User: What is the target, and where does the binder sit on it?

Target sequence: MNSLFICSRNQWRSPTAERVFAVGYGISTRSAGTSKHAKHRISAKDIAWADMIFVMEQKHKQNIKEKFPNQLQHKKVMVLDIPDDYHYMDEELIEILTEAMQPYLP

Starting nanobody (VHH) sequence: QLQLVESGGGLVQAGGSMRLSCAASGTLSNTLMGWHRQAPGKQRELVAKILGENTEYDDSVKGRFTISRDNTKNTVYLQMNSLKVEDTAVYYCAALVFSPGAKRYWGQGTQVTVSS

A model of the two together, with the target as the first chain:
């Protein structure tokens, strides 16, 4: 299962999810950001690669649907509702991400 | 069940150095390891964490403390230099195992007392 994690700047939330779920659950992961200043800006190639797309907030879902309407026609986009309150690999962030991801993890 | 055993604590004069060790009963490869501390009357706070080659430190200890690990011994270390009285606390080794479900394990703690 190819899982794509998305937040705004691709610095904290989405890179944490990318590493935790690859390391802990052995799934294929990528992360990206919606901002022009993101470490890795989301691309059509990322969307094509993904089986499932997980965004941290509703605004991220709205942003990618606006930018990539055709590429997302057959893609599931799940909103995890993870607030922008955490730095990379924050232990609480890992816990709340893992809880939100439970339905989708092997 | 992961077990963690700390050692190396004790009494040290301000300006001195001390090394803490945390021996784990299993592999640390899929685990976020950390040192936390709790001073009297305060909440437990993160001091340092390590995953793979990535380390991170609380601002109060940057440049003075170094977290490291030896994967052949399943052991994590905290080298503490230039110790200050405010570093006095019980130091706990912690592991956050990512799978299945994020699970946190704690050692029993080791006392570090810094005297002036």
């Amino acid at each position: 299962m190819n899982s794509l994690f998305i937040c705004s700047r691709n610095q904290w939330r989405s890179p944490t999810a990318e590493r935790v779920f690859a390391v802990g659950y052995g799934i294929s992961t990528r992360s990206a950001g919606t901002s022009k200043h993101a470490k890795h800006r989301i691309s059509a190639k990322d969307i094509a690669w993904a089986d499932m797309i997980f965004v941290m907030e509703q605004k991220h879902k709205q942003n990618i649907k606006e930018k990539f309407p055709n590429q997302l026609q057959h893609k599931k986009v799940m909103v995890l509702d993870i607030p922008d309150d955490y730095h990379y690999m924050d232990e609480e962030l890992i816990e709340i991400l893992t809880e939100a991801m439970q339905p989708y993890l092997p | 069940q992961l077990q963690l055993v700390e050692s190396g604590g004790g009494l040290v004069q301000a300006g001195g150095s001390m090394r803490l060790s945390c021996a784990a009963s299993g592999t640390l490869s899929n685990t976020l390891m950390g040192w936390h501390r709790q001073a009297p009357g305060k909440q437990r706070e993160l001091v340092a964490k390590i995953l793979g080659e990535n380390t991170e430190y609380d601002d109060s200890v940057k440049g003075r403390f170094t977290i490291s690990r030896d994967n052949t011994k399943n052991t994590v270390y905290l080298q503490m230099n230039s110790l200050k009285v405010e570093d006095t606390a019980v130091y706990y080794c912690a592991a956050l195992v990512f799978s299945p479900g994020a699970k946190r394990y704690w050692g029993q703690g080791t006392q570090v007392t810094v005297s002036s």

Advisor: The target is a bacterial protein with a phosphotyrosine protein phosphatase I domain. The site spans two helical stretches, R19 to Y25 and E91 to Q102, and the loop around M89. Nonpolar target residues such as V20, V23 and I94 accompany the acidic E91 and E95. All three of the binder's CDR loops take part, with CDR3 supplying most contacts. Numbering is sequential along each chain and follows no antibody scheme. Every structure and change in binding here is predicted, not measured.

User: In a word or two, what is the predicted binding consequence of the binder substitution N30K?

Advisor: Steep decline. N30, in CDR1, rests against the target's V23, and with lysine there the binder has no reliable placement. A long, charged side chain may be a poor neighbour for that nonpolar surface.

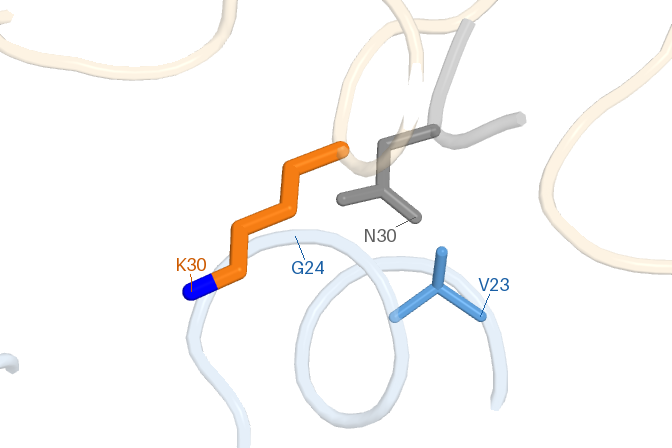
N30K is shown near target V23 and G24, with the old side chain gray, the new one orange and target residues blue. Dashes in these pictures mark polar contacts in a single prediction; the discussion ignores those that don't recur across predictions.

User: What does L32R do to the strength of the complex?

Advisor: It is predicted to weaken it greatly. The CDR1 leucine lies against the target's E91. Arginine could in principle pair with that glutamate, but no convincing bound arrangement emerges, suggesting that leucine's fit matters more than an opposite charge.

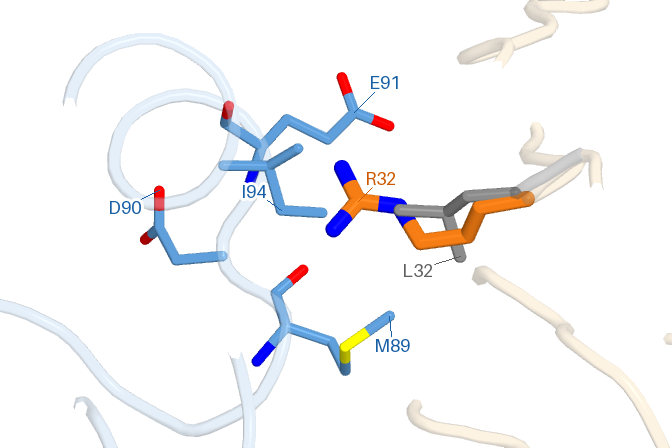
L32R is laid onto the earlier design's pose, beside target M89, D90, E91 and I94.

User: Tell me plainly whether R104D helps or harms binding.

Advisor: It harms predicted binding badly. R104, in CDR3, forms salt bridges with the target's E91 and E95, whereas the aspartate variant has no dependable pose. Reversing the charge probably turns attraction to this acidic patch into repulsion.

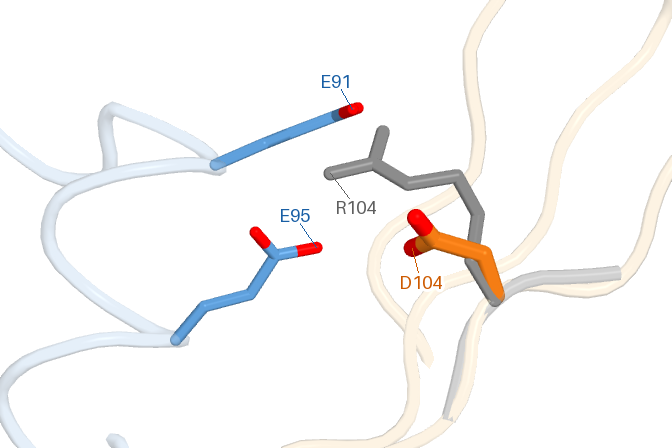
R104D is laid onto the earlier design's pose, beside target E91 and E95.

User: Briefly, what is the binding consequence of N30H?

Advisor: A large predicted decline. Histidine replaces the small amide touching target V23 with a ring, and the binder's position becomes uncertain. Lysine and histidine are both bigger than asparagine, so space may be limited here.

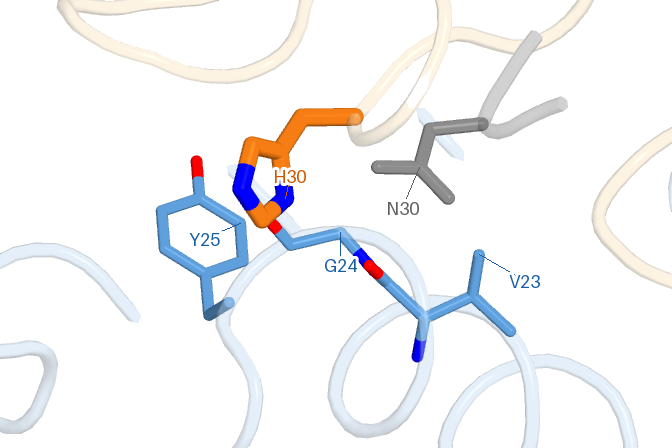
N30H is shown with target V23, G24 and Y25.

User: How does S99Y affect the strength of the complex?

Advisor: The modelled complex is much weaker. S99, in CDR3, hydrogen-bonds to the backbone of target G24 and nestles against G24 and Y25. The tyrosine variant cannot be placed with confidence, perhaps because its large, rigid ring is hard to accommodate.

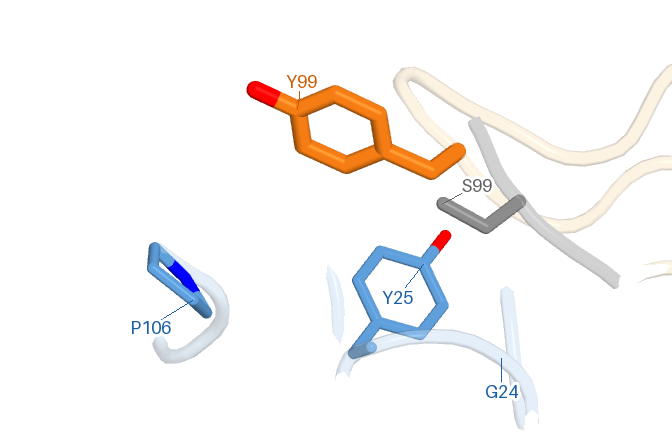
S99Y is shown with target G24, Y25 and P106.

User: Does G52W help or harm?

Advisor: It harms predicted binding. G52, in CDR2, only grazes the target's R19. Tryptophan offers far more surface, yet leaves the binding geometry unresolved. It may crowd its neighbours or disturb a loop shape that glycine allows.

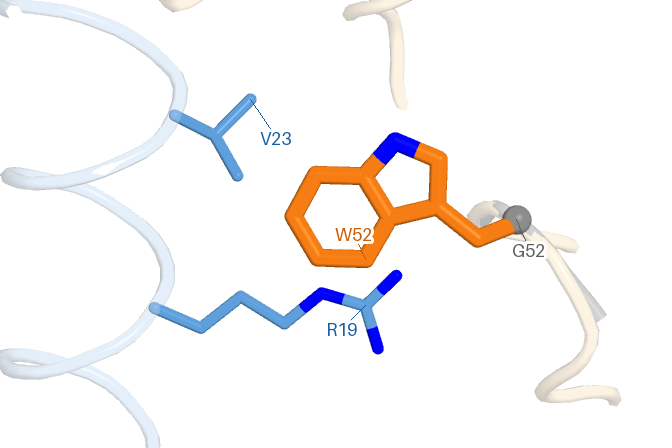
G52W is laid onto the earlier design's pose, beside target R19 and V23.

User: Sum up the binding consequence of L96N.

Advisor: A sharp predicted decline. L96, in CDR3, presses against the target's E91 and I94, and no trustworthy pose remains with asparagine. The two side chains are similar in size, so the likely problem is a polar amide where I94 favors a hydrophobic partner.

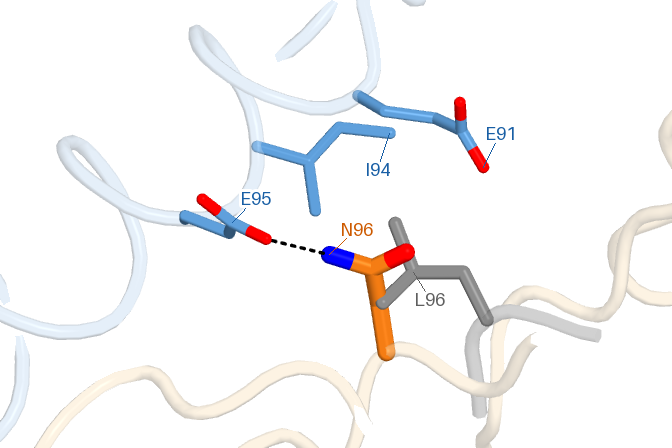
L96N is shown with target E91, I94 and E95.

User: What does G101Q do to the complex's strength?

Advisor: It greatly weakens it in the prediction. G101, in CDR3, hydrogen-bonds through its backbone to the target's Y25. Glutamine has the same backbone groups, but the variant finds no clear placement. Adding a side chain may obstruct the close approach or loop conformation behind that bond.

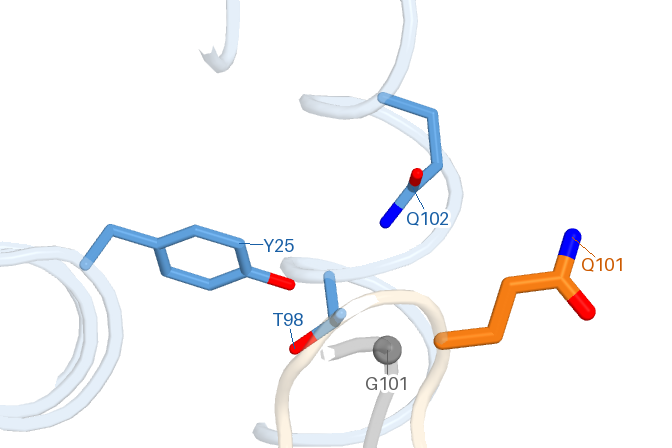
G101Q is shown with target Y25, T98 and Q102.

User: Plainly, does N54Y help or harm?

Advisor: It helps predicted binding. N54, in CDR2, scarcely reaches the target's R19, while tyrosine lies against R19, Y88 and M89. Its broad ring plausibly covers surface that asparagine leaves open.

Elsewhere, binder N30, L51 and L96 gain contact with target G24, V23 and E95, respectively. Binder F98 loses touch with target V23, and binder S99 loses its hydrogen bond and packing with G24. N54Y is carried forward in the best design so far.

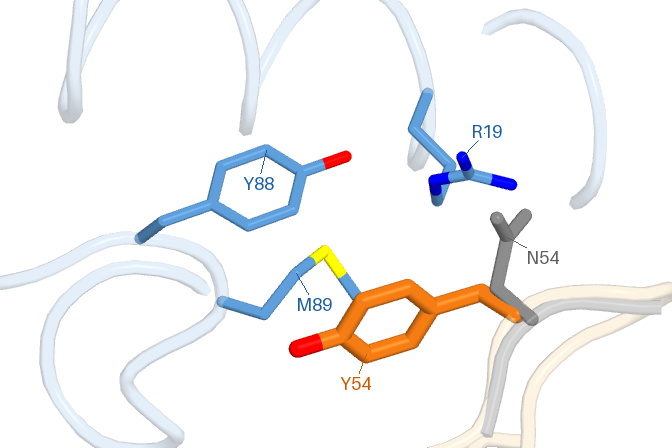
N54Y is shown with target R19, Y88 and M89, with the old binder laid onto the new pose.

User: With that in place, what is the binding consequence of L32N, in brief?

Advisor: A large predicted decline. Asparagine replaces the leucine that leans on target E91, and the pose becomes unreliable. Since arginine also fares badly here, the position appears to need nonpolar packing despite its acidic neighbour.

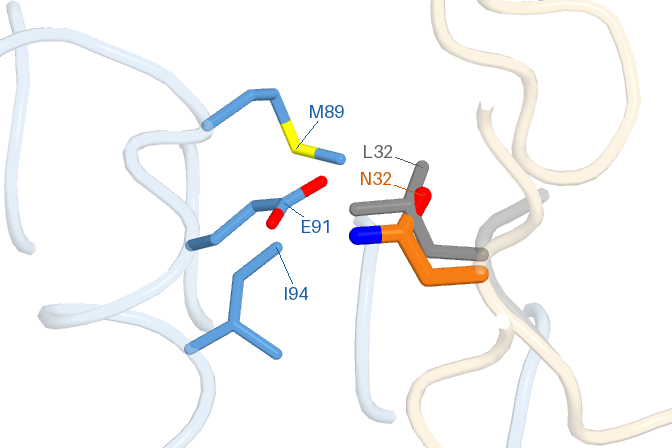
L32N is shown with target M89, E91 and I94.

User: What does L96F do to the strength of the complex?

Advisor: Nothing notable is predicted, so leucine stays. Phenylalanine touches the same target residues, E91, I94 and E95, while binder R104 loses its packing against E91. Taken with L96N, this suggests that hydrophobic character matters more here than exact shape.

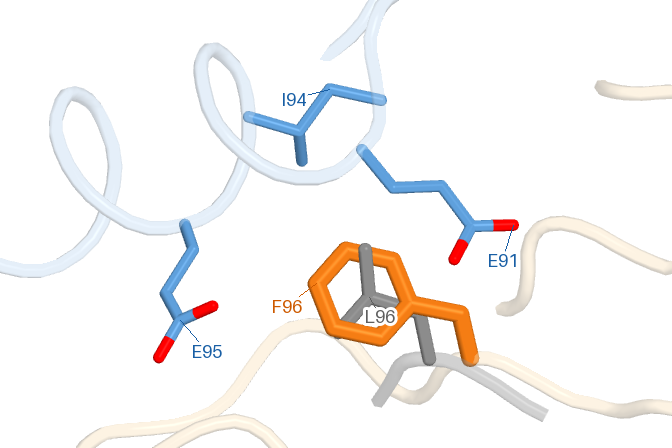
L96F is shown with target E91, I94 and E95.

User: Is E53D a help or a harm?

Advisor: A help to predicted binding. This substitution shortens a CDR2 side chain while keeping its negative charge. Neither residue holds a steady target contact in this comparison, and binder L96 loses contact with target E95, so the contacts do not explain the gain. E53D joins N54Y in the best design so far.

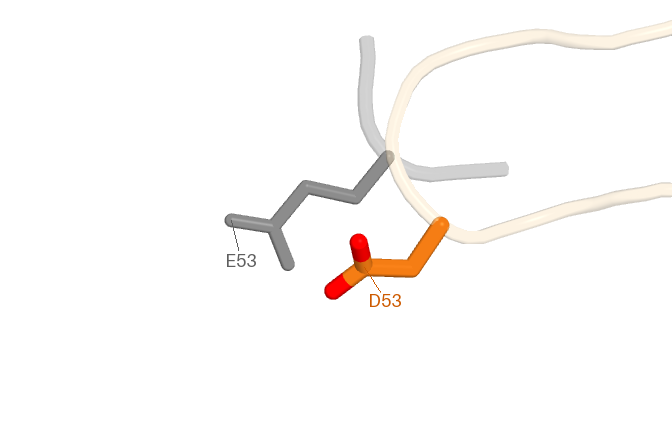
E53D is shown with no target residue close enough to be drawn.

User: Give me the binding consequence of S99Q or two.

Advisor: None predicted. Serine's hydrogen bond to the target's G24 backbone and its contact with Y25 give way to a bond from glutamine's backbone to target T98. Binder K49 and D53 gain salt bridges with target E91 and R19, respectively. Binder P100 meets target Q102, while binder A102 leaves T98. These changes may roughly cancel, and serine stays.

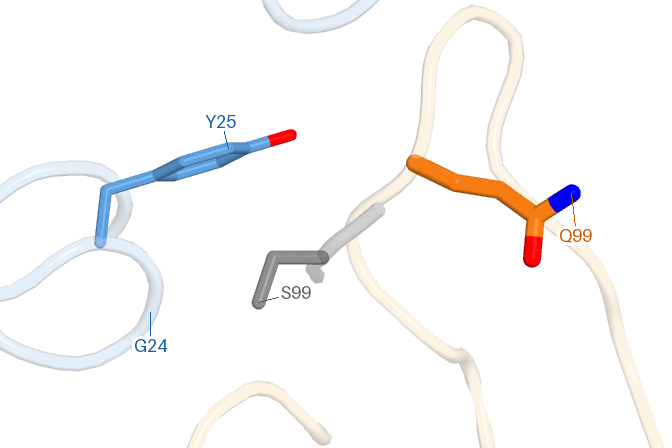
S99Q is shown with target G24 and Y25.

User: How does S99M change the complex's strength?

Advisor: Its computed strength is about the same. Methionine keeps the contact with target Y25 but gives up the hydrogen bond to G24. Binder K49 pairs with target E91 and binder L51 reaches target V20, which may compensate. The substitution is not kept.

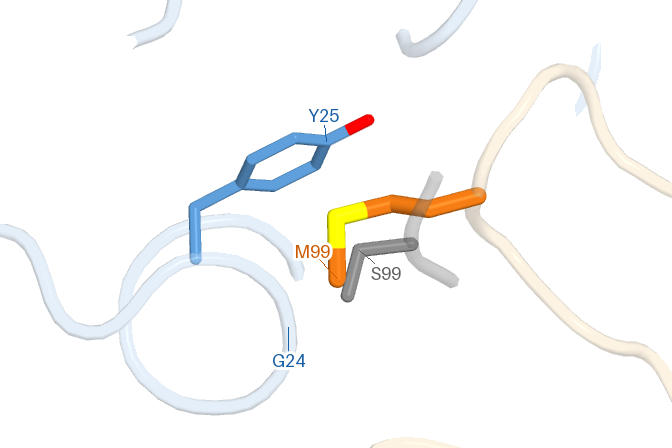
S99M is shown with target G24 and Y25.

User: Does S99P help or harm binding?

Advisor: Neither, really, according to the prediction. Proline only brushes the target's G24 and Y25 and lacks serine's hydrogen bond. Binder N30 now bonds to the G24 backbone, and target E91 gains a salt bridge with binder K49 while losing contact with binder L32. Serine stays, though its hydrogen bond seems dispensable in this design.

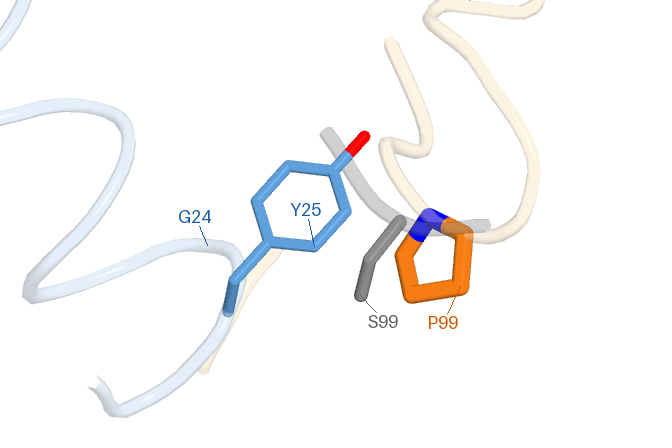
S99P is shown with target G24 and Y25.

User: In short, what is the binding consequence of F98L?

Advisor: A large predicted improvement. Like phenylalanine, leucine at this CDR3 position sits against the target's V20, V23 and G24 and hydrogen-bonds through its backbone to Y25, but it no longer touches I94. The smaller side chain may fit this nonpolar patch more comfortably. Binder K49 also gains the salt bridge with target E91, although that appears in variants with no benefit and is unlikely to be the whole explanation. F98L joins N54Y and E53D in the best design so far.

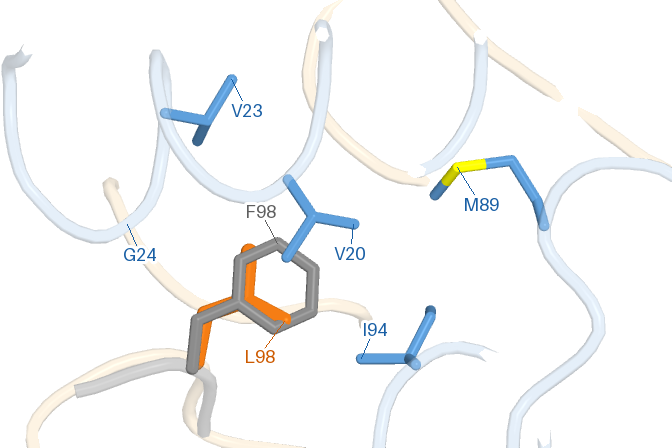
F98L is shown with target V20, V23, G24, M89 and I94.

User: What does L51F do to the strength of the complex?

Advisor: It weakens the modelled complex, so leucine stays. L51, in CDR2, touches the target's R19 and V23, and phenylalanine adds V20 and M89. Binder N30 and L96 also pick up target G24 and E95, respectively. However, binder L98 loses target V20 and G24, and binder S99 loses its hydrogen bond to G24. The ring seems to gain surface at CDR3's expense.

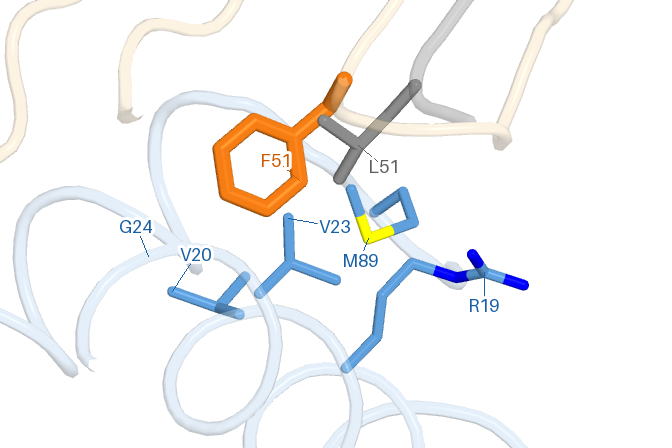
L51F is shown with target R19, V20, V23, G24 and M89.

User: Tell me whether S99R helps or harms.

Advisor: It harms predicted binding and is not kept. Arginine retains the hydrogen bond to target G24 and the contact with Y25, but no longer packs against G24. Binder N30 gains target G24, and binder L51 gains target V20 and M89. Meanwhile, binder G101 loses its backbone bond to Y25, and binder A102 loses target T98. Accommodating arginine may pull this stretch of CDR3 out of place.

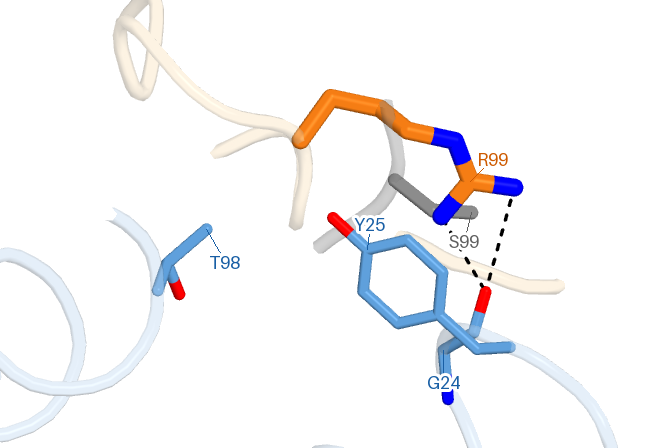
S99R is shown with target G24, Y25 and T98.

User: Which design is best overall?

Advisor: The one combining E53D, N54Y and F98L. It is predicted to bind far better than the starting nanobody, and its interface is modelled with confidence.

Final sequence: QLQLVESGGGLVQAGGSMRLSCAASGTLSNTLMGWHRQAPGKQRELVAKILGDYTEYDDSVKGRFTISRDNTKNTVYLQMNSLKVEDTAVYYCAALVLSPGAKRYWGQGTQVTVSS

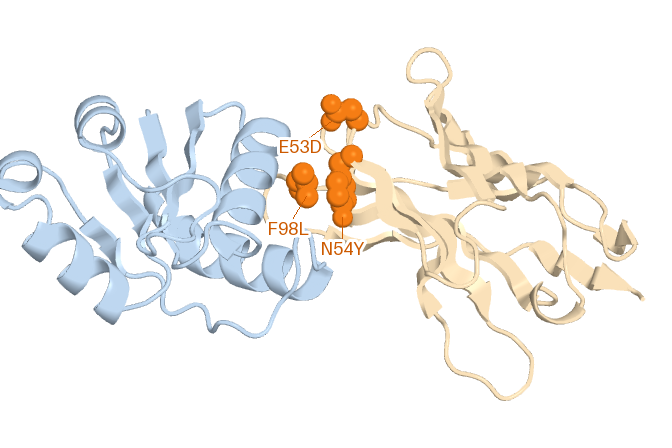
The whole final complex is shown with the target pale blue, the binder pale orange and the side chains from E53D, N54Y and F98L as orange spheres.

User: What does this target want from a binder?

Advisor: The predictions favor a well-fitted hydrophobic centre. Leucine does better than phenylalanine at binder positions 51 and 98, which together cover the target's R19, V20, V23 and G24. Binder position 96 accepts either against target I94, and position 32 favors leucine against target E91.

Around that centre, they favor complementary charges and an aromatic ring. In the final model, binder K49 and R104 pair with target E91, and K49 also bonds to the target's M89 backbone. Binder Y54 covers target R19, Y88 and M89. Binder D53 pairs with R19, though that bridge is not steady across models. In CDR3, the backbones of L98 and G101 hold target Y25, while the small A102 rests on target E95 and T98.

The predictions argue against an acid at binder position 104, polar replacements at 32 or 96, larger residues at 30, and bulk in place of the glycines at 52 and 101, although each lesson rests on only one or two substitutions. Position 99 tolerates glutamine, methionine and proline, but tyrosine and arginine fare worse, each in a different background. Extra contacts alone do not ensure better predicted binding, especially when they cost CDR3 its own.